Side-chain preferences of a nanobody against an Acinetobacter junii DUF4376 protein

The surface covered by the binder consisted of a β-strand near the target's N-terminus, an adjoining loop and neighbouring helices, which together offered backbone hydrogen-bonding groups and largely nonpolar side chains. The target was a DUF4376 domain-containing protein from Acinetobacter junii, and the binder was a 122-residue nanobody.

Target sequence: MGYILIYQKDTGKILQCVEIPEEYYKDAAKDHEFIEVGGDTFKDATTYLGCVLKGVWRRLPDRPSIAHEYDYEIHEWVDKQTLDEIKQRVWIEIKQQREAAETGGFLFDGNLYDSDETSQRRILGADKFKVDQIEWTLKNNQVVKLTFDQLTKLQAALVEHISLCHQRARVARQKIDESSTIEELNQVKF

Starting binder: QVQLQESGGGLVQAGGSLRLSCAASGNTDGILATGWYRQAPGKEREFVAGIAFVDYTYYADSVKGRFTISRDNAKNTVYLQMNSLKPEDTAVYYCAVAFLVLSFREDSFDYWGQGTQVTVSS

Predicted complex (target, then binder):
């Protein structure tokens, strides 16, 4: 019977702490590194967070706060609560930008049309006008004449505009979720 | 998370046999060990047998040669075959699993079953 600590070679992160007969050490470690330790070190490694560096188990530095998680790639405590708060704030801003873009107008056939909630209802219901032409007020208050065919295409352009706004927000959300630093989060754009 | 369900307990005459089952469900990848413990009325819980994720088994002296622990990985189930049962084997039997530490100490097990009663009569 002996005590081994099985760990990741590149980071020293503990994978398992194992008390087992010596003939099983390599089977238990598989393709990972291990060190044999004494009973006192084994008890410490099962009690405290630690890592193996240069063949020696070491206890991690004290956790600065409950919000910190240890990053074994850089060997530092990282404040995940602050990062999560920034992620939530960036996402709120992205949602506001999506809503502003969605309702802030869209281009169709070289003209800028309103896309506020009232305008969206009017455009989506426009096929109920069974006339050859209808006058339509643009965002700049100019008036154009649209055929029934052009109204159908205007509806499609509005749907595409809304879909693109939501797609941009989904891409930004994924970038937020993938970010691990404040610098990365500062670069996320709608 | 892992849920453990023991089964196979019951009443048996001395000299008889029972087979206990510990079925694991949920996230069962990475189980390092499964252990069986027992607790008789008014006594502390004691280790009975354990099986590691490698083919290493360990038994309490009081059950060596009478009990056999085995594993069916396809069913995520560990069995305890109990032969030549004695009245002293009467207890609630618990299974437990460990994920990070393999030492067959009670405090190294992360999840415990509800227990199954084994009663051995004279």
């Amino acid at each position: 019977m002996g005590y081994i600590l099985i760990y990741q070679k590149d980071t020293g992160k503990i994978l398992q702490c194992v008390e087992i007969p010596e003939e099983y050490y390599k089977d238990a470690a598989k393709d990972h590194e291990f060190i044999e330790v004494g009973g006192d070190t084994f008890k410490d490694a099962t009690t405290y967070l630690g890592c193996v560096l240069k063949g020696v188990w070491r206890r991690l530095p004290d956790r600065p706060s409950i919000a910190h998680e240890y990053d074994y790639e850089i060997h530092e405590w990282v404040d995940k609560q602050t990062l999560d708060e920034i992620k939530q704030r960036v996402w709120i801003e992205i949602k506001q930008q999506r809503e502003a873009a969605e309702t802030g107008g869209f281009l169709f056939d070289g003209n800028l049309y309103d896309s506020d909630e009232t305008s969206q209802r009017r455009i989506l219901g426009a096929d109920k006008f069974k006339v050859d032409q209808i006058e339509w007020t643009l965002k700049n208050n100019q008036v154009v004449k649209l055929t029934f065919d052009q109204l159908t295409k205007l509806q499609a352009a509005l749907v595409e505009h809304i879909s693109l706004c939501h797609q941009r927000a989904r891409v930004a959300r994924q970038k937020i979720d993938e970010s691990s630093t404040i610098e990365e989060l500062n670069q996320v754009k709608f | 998370q892992v849920q453990l369900q023991e089964s196979g307990g019951g009443l048996v005459q001395a000299g008889g046999s029972l087979r206990l089952s510990c079925a694991a469900s949920g996230n069962t990848d990475g189980i390092l060990a499964t252990g069986w413990y027992r607790q008789a009325p008014g006594k502390e819980r004691e280790f009975v047998a354990g099986i590691a994720f490698v083919d290493y088994t360990y038994y309490a002296d009081s059950v060596k040669g009478r009990f056999t622990i085995s594993r069916d990985n396809a069913k995520n189930t560990v069995y305890l075959q109990m032969n030549s049962l004695k009245p002293e084997d009467t207890a609630v039997y618990y299974c437990a699993v460990a994920f990070l530490v393999l030492s067959f100490r009670e405090d190294s097990f992360d999840y415990w079953g509800q227990g199954t009663q084994v009663t051995v009569s004279s």

Numbering ran sequentially along each chain, without an antibody scheme. All of the binder's complementarity-determining regions (CDRs) initially met the target. In CDR1, Leu32 lay against target Gln16. In CDR2, Phe53 met target Ala28, Val54 met target Tyr24, Asp27 and Ala28, and Tyr56 covered target Ile20, Pro21 and Tyr24. In CDR3, Leu100 hydrogen-bonded backbone to backbone with target Cys17, as did Leu102 with target Cys17 and Glu19. Leu102 also rested on target Val18, and Val101 on target Phe42 and Thr46.

All structures and outcomes were computed rather than measured, with each effect drawn from a comparison of predicted interfaces. Each candidate changed binder residues in the running best and was judged against it.

(1) Tyr56→Leu + Leu100→Gly + Ser103→Arg likely made a far poorer binder than the starting design. No reliable complex emerged. Leucine removed the ring that had covered target Ile20, Pro21 and Tyr24, and glycine may have loosened the backbone bonded to target Cys17, but neither effect could be separated from that of the arginine.

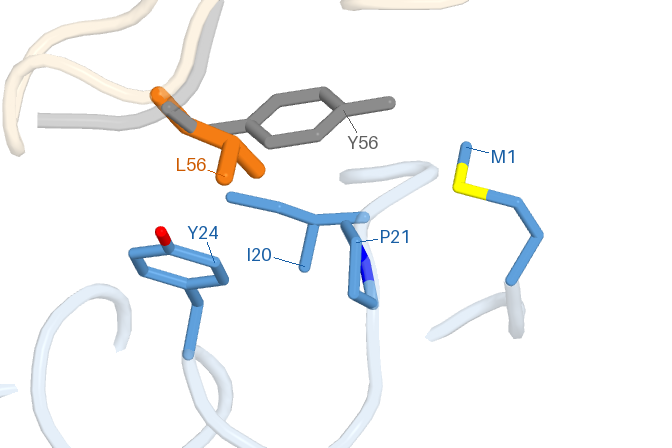
Tyr56→Leu overlaid on the earlier pose, with the old side chain gray, the new one orange and target Met1, Ile20, Pro21 and Tyr24 blue. These views use one predicted model apiece and draw its polar contacts as dashes; the description keeps to bonds found in a majority of the models.

(2) Swapping in Phe53→Ser + Val54→Gly + Leu100→Ser was predicted to leave a much weaker binder. The candidate could not be placed with confidence. Shrinking positions 53 and 54 together stripped nonpolar surface from beside target Tyr24, Asp27 and Ala28, plausibly leaving that helix poorly covered.

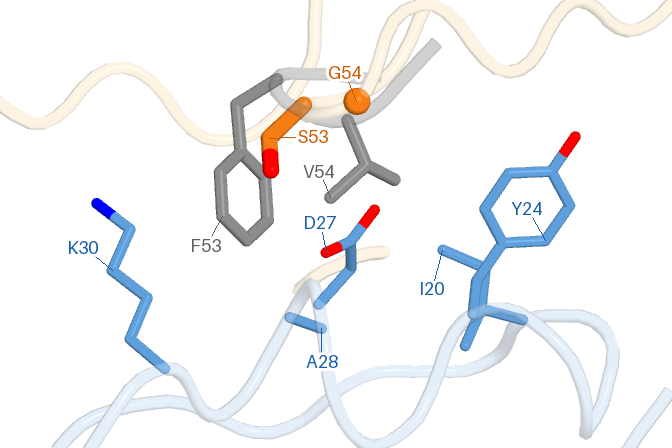
Val54→Gly and Phe53→Ser overlaid on the earlier pose, near target Tyr24, Asp27 and Ala28.

(3) The binder bearing Tyr56→Phe + Leu100→Asn was expected to engage the target more tightly, and became the running best. Phe56 kept the tyrosine's contacts and added target Met1, whereas Asn100 only grazed target Cys17, without the earlier hydrogen bond. A ring lacking the hydroxyl may have suited this largely nonpolar patch, although that change was not tested alone.

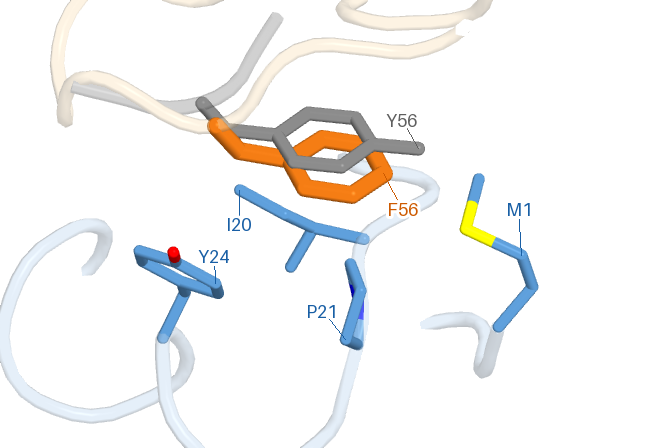
Tyr56→Phe beside target Met1, Ile20, Pro21 and Tyr24.

(4) Tyr58→Lys + Ser103→Asn was predicted to benefit binding, and both changes were carried forward. Position 58 made no lasting contact before or after. Asn103 gave up the serine's hydrogen bond to target Glu19 and merely brushed target Glu19 and Phe42. Binder Val101 also lost target Phe42, but binder Asn100 gained the backbone bond to target Cys17, so better pairing with the strand may have outweighed the losses.

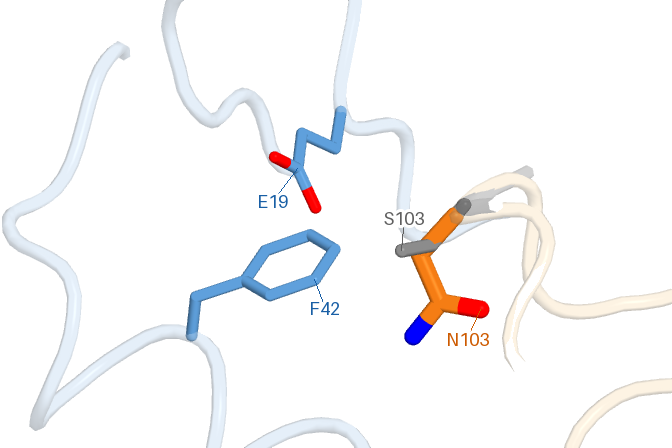
Ser103→Asn beside target Glu19 and Phe42.

(5) The Phe53→Val + Phe56→Met + Leu102→Met candidate was predicted to lose much affinity. Its placement was uncertain. It lacked the rings that had met target Ala28 and the patch around target Pro21, and flexible methionine replaced the leucine on target Val18. All the replacements were nonpolar, suggesting that shape mattered as well as hydrophobicity.

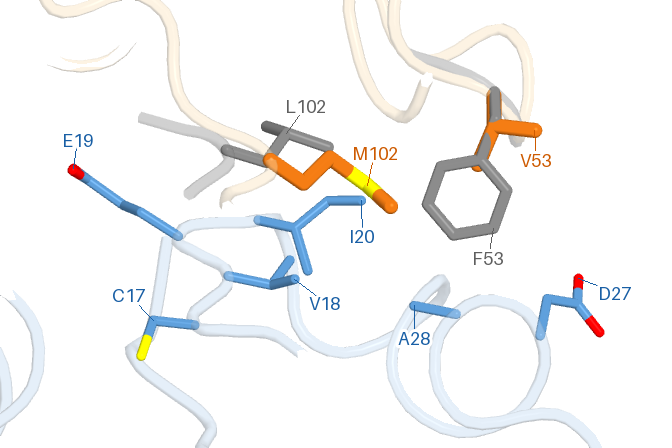
Leu102→Met and Phe53→Val overlaid on the earlier pose, near target Cys17, Val18, Glu19 and Ala28.

(6) With Phe56→Tyr + Leu102→Arg + Asn103→Ser, the binder was expected to associate far less readily. No dependable arrangement was found. Tyr56 and Ser103 had both been accommodated in the starting design, so suspicion fell on the charged arginine replacing the leucine against target Val18.

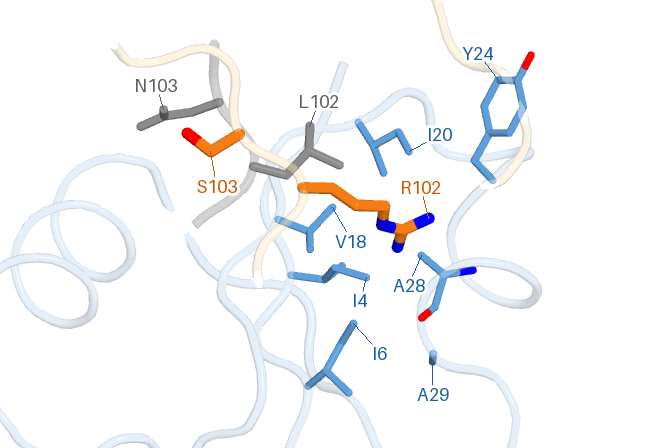
Leu102→Arg and Asn103→Ser overlaid on the earlier pose, near target Val18, Ile20 and Tyr24.

(7) Val54→Phe + Val101→Ala + Leu102→Glu likely gave a much poorer binder than the running best. Without a credible complex, only the old contacts offered clues. Phenylalanine may have crowded target Tyr24 and Asp27, alanine offered less surface to target Cys17 and Thr46, and glutamate would have put a charge beside nonpolar target Val18.

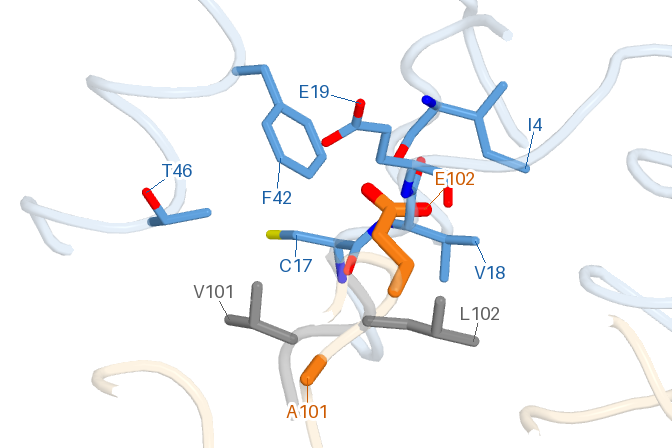
Leu102→Glu and Val101→Ala overlaid on the earlier pose, near target Cys17, Val18, Glu19 and Thr46.

(8) Introducing Phe53→Trp + Val54→Leu was predicted to weaken binding greatly. The binder found no convincing position. Both changes kept nonpolar character while adding bulk opposite target Tyr24, Asp27 and Ala28, which suggested limited room against this helix.

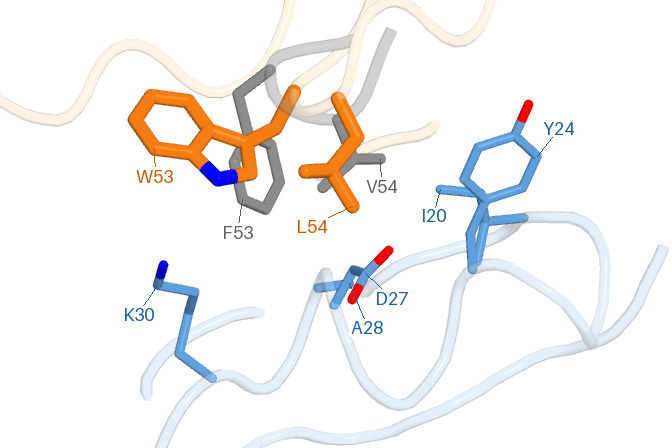
Val54→Leu and Phe53→Trp overlaid on the earlier pose, near target Tyr24, Asp27 and Ala28.

(9) The binder carrying Phe53→Ile + Phe56→Leu + Val101→Glu was expected to hold the target far less tightly. Its new contacts could not be established. As in candidate 1, position 56 lost its ring, and glutamate may also have been costly to bury where valine had touched target Cys17 and Thr46.

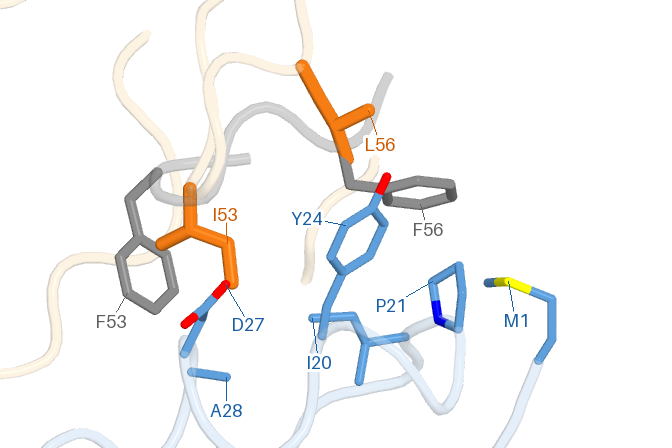
Phe56→Leu and Phe53→Ile with target Met1, Ile20, Pro21, Tyr24 and Ala28.

(10) Leu32→Thr + Asp55→Met was predicted to be strongly detrimental to binding. The modelled complex was unreliable. Threonine may have been too short to replace leucine against target Gln16. Binder Asp55 had only skimmed target Tyr24, so the contacts said little about its part.

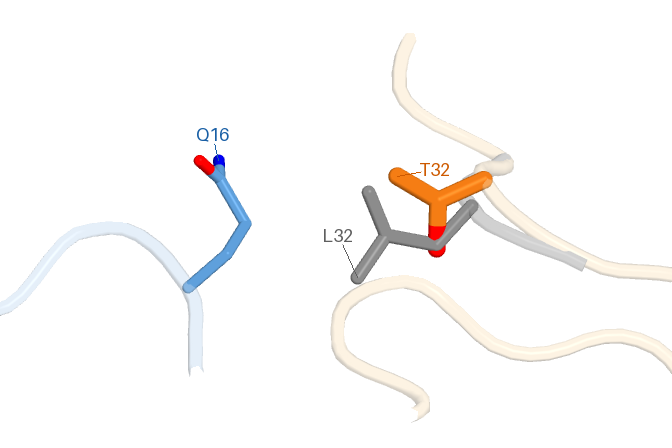
Leu32→Thr overlaid on the earlier pose, near target Gln16.

(11) The Val54→Ile + Asn100→Arg + Asn103→Ser candidate gained predicted affinity and became the running best. Ile54 kept target Tyr24 and Asp27 and also reached target Ile20 and Ala28, perhaps because it added a carbon while preserving valine's β-branched shape. Ser103 recovered its hydrogen bond to target Glu19, and binder Val101 regained target Phe42. Against these gains, Arg100 lost the backbone bond to target Cys17, only brushing target Gln16 and Thr46, and binder Phe53 left target Ala28.

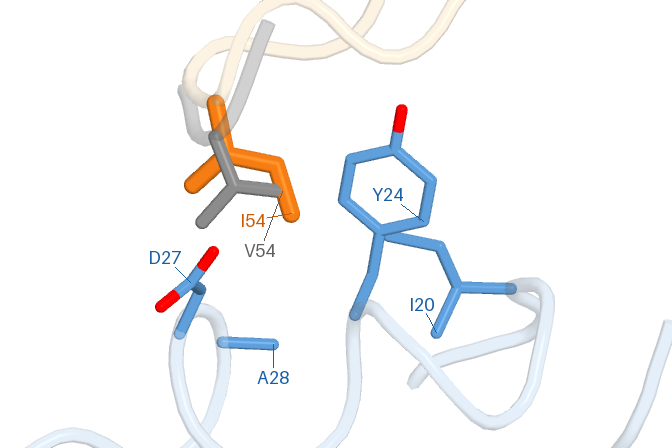
Val54→Ile beside target Ile20, Tyr24, Asp27 and Ala28.

(12) With Phe53→Ser + Ile54→Val + Ser103→Asn, the binder was expected to associate more readily, and all three changes were kept. Phe53 had by then only grazed target Lys30, and serine made no persistent contact, so the ring appeared dispensable. Val54 gave up target Ile20, Asn103 lost the bond to target Glu19, and binder Val101 lost target Cys17 and Phe42. However, binder Leu32 gained target Val18, and binder Arg100 formed the backbone bond to target Cys17. That bond had also accompanied Asn103 in candidate 4, hinting at an indirect effect on how CDR3 sat.

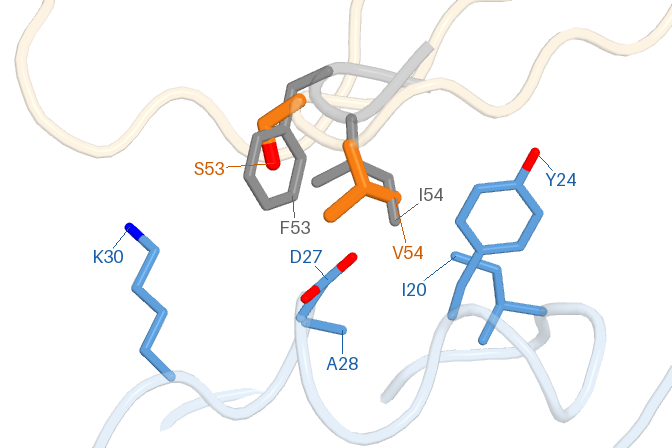
Ile54→Val and Phe53→Ser with target Ile20, Tyr24, Asp27, Ala28 and Lys30.

(13) Val54→Leu + Arg100→Gly + Leu102→Arg likely produced a far poorer binder. No trustworthy complex resulted. Each change had already appeared in an unfavorable candidate, and together they may have disturbed both the packing on the target helix and the backbone bonds to target Cys17 and Glu19.

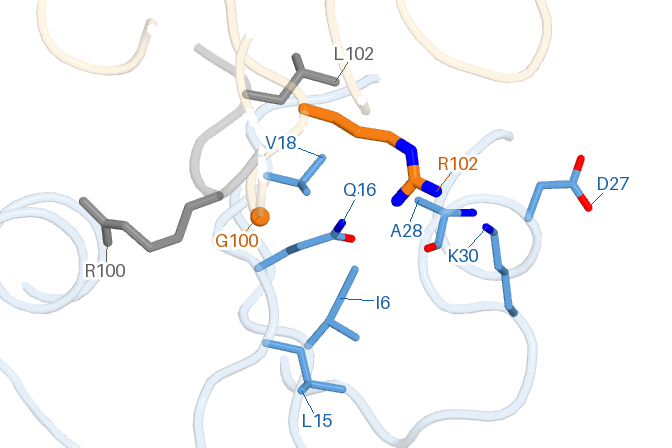
Leu102→Arg and Arg100→Gly overlaid on the earlier pose, near target Leu15, Gln16 and Val18.

(14) Swapping in Phe99→Leu + Arg100→Tyr + Leu102→Ala was predicted to leave a much weaker binder. The backbone bonds to target Cys17 and Glu19 survived, and position 99 still only brushed target Gln16. The evident loss was the packing of position 102 against target Val18, suggesting that backbone pairing needed nonpolar support, although the alanine was not tested alone.

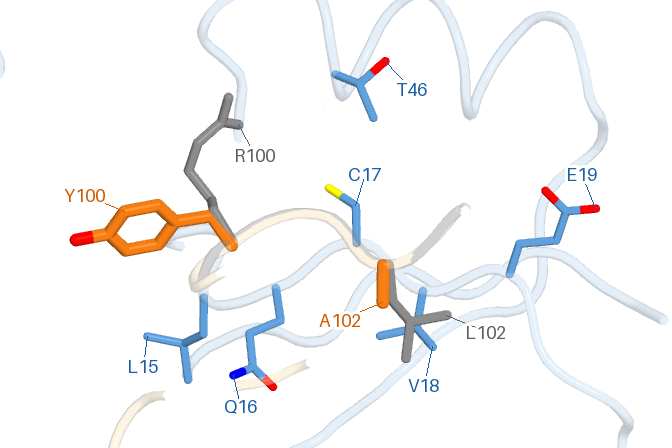
Leu102→Ala and Arg100→Tyr with target Gln16, Cys17, Val18 and Glu19.

(15) The binder bearing Val54→Tyr + Asp55→Glu + Phe99→Ile was expected to engage the target far less tightly. Tyr54 retained target Asp27 and Ala28 but exchanged target Tyr24 for Ile20, while positions 55 and 99 stayed peripheral. A large ring may have fitted the helix poorly, though the contacts did not explain the size of the decline.

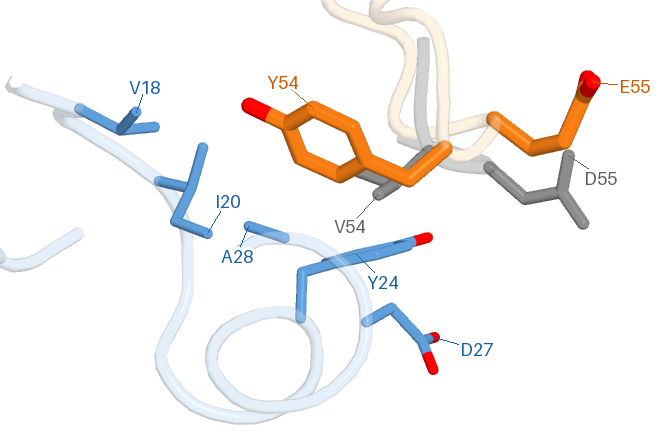
Val54→Tyr and Asp55→Glu near target Ile20, Tyr24, Asp27 and Ala28, with the old binder overlaid on the new pose.

(16) Phe56→Tyr + Lys58→Asp + Leu102→Arg was predicted to be highly detrimental to binding. The binder shifted, yet Tyr56 and Arg102 kept their predecessors' contacts, and position 58 still had no stable partner. Arg102 added a hydrogen bond to target Gln16, binder Asn103 bonded to and rested on target Glu19, and binder Val101 regained target Phe42, while binder Leu32 lost target Val18. These mostly added contacts did not account for the outcome, but burying a charge beside target Val18 was one possible cost.

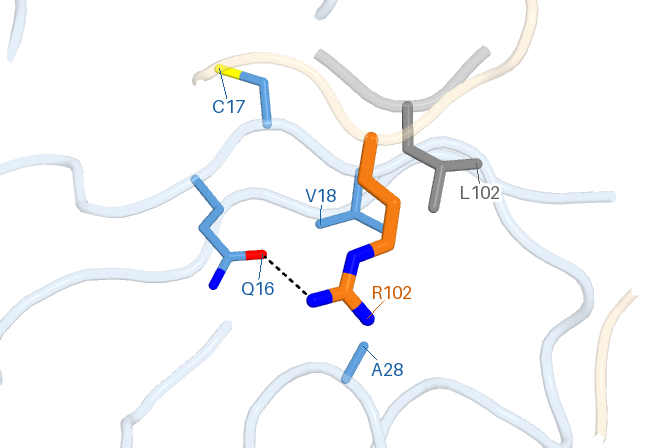
Leu102→Arg near target Gln16, Cys17, Val18 and Ala28, with the old binder overlaid on the new pose.

The best design overall was candidate 12, which differed from the start by Phe53→Ser + Tyr56→Phe + Tyr58→Lys + Leu100→Arg + Ser103→Asn. Its interface was confidently modelled, and it was predicted to bind far better than the starting design.

Final binder: QVQLQESGGGLVQAGGSLRLSCAASGNTDGILATGWYRQAPGKEREFVAGIASVDFTKYADSVKGRFTISRDNAKNTVYLQMNSLKPEDTAVYYCAVAFRVLNFREDSFDYWGQGTQVTVSS

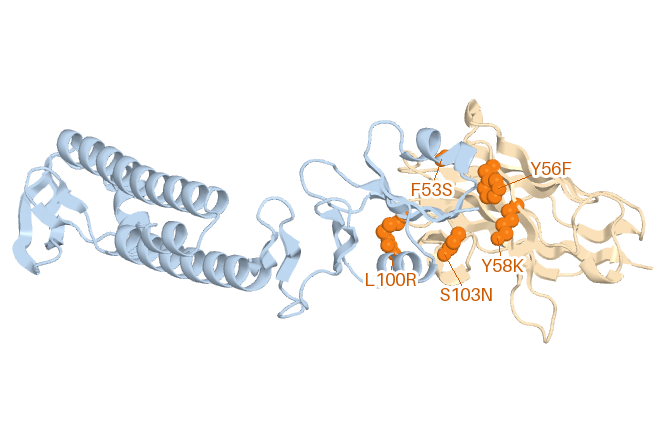
The final complex, with the target pale blue, the binder pale orange and the side chains that differ from the start as orange spheres.

The predictions favored a binder that paired its backbone at positions 100 and 102 with target Cys17 and Glu19 and surrounded that pairing with aliphatic side chains: Leu102 on target Val18, Leu32 on target Gln16 and Val18, and Val101 on target Thr46. In CDR2 they favored β-branched valine or isoleucine at 54 against the helix, and phenylalanine at 56 over target Met1, Ile20, Pro21 and Tyr24. Binder positions 53, 58, 100 and 103 accepted polar side chains. Because changes always came in groups, each preference remained an inference. On that basis, the predictions argued against replacing Leu102, shortening Leu32, shrinking or charging Val101, removing the ring at 56, placing leucine or an aromatic residue at 54, and introducing glycine at 54 or 100.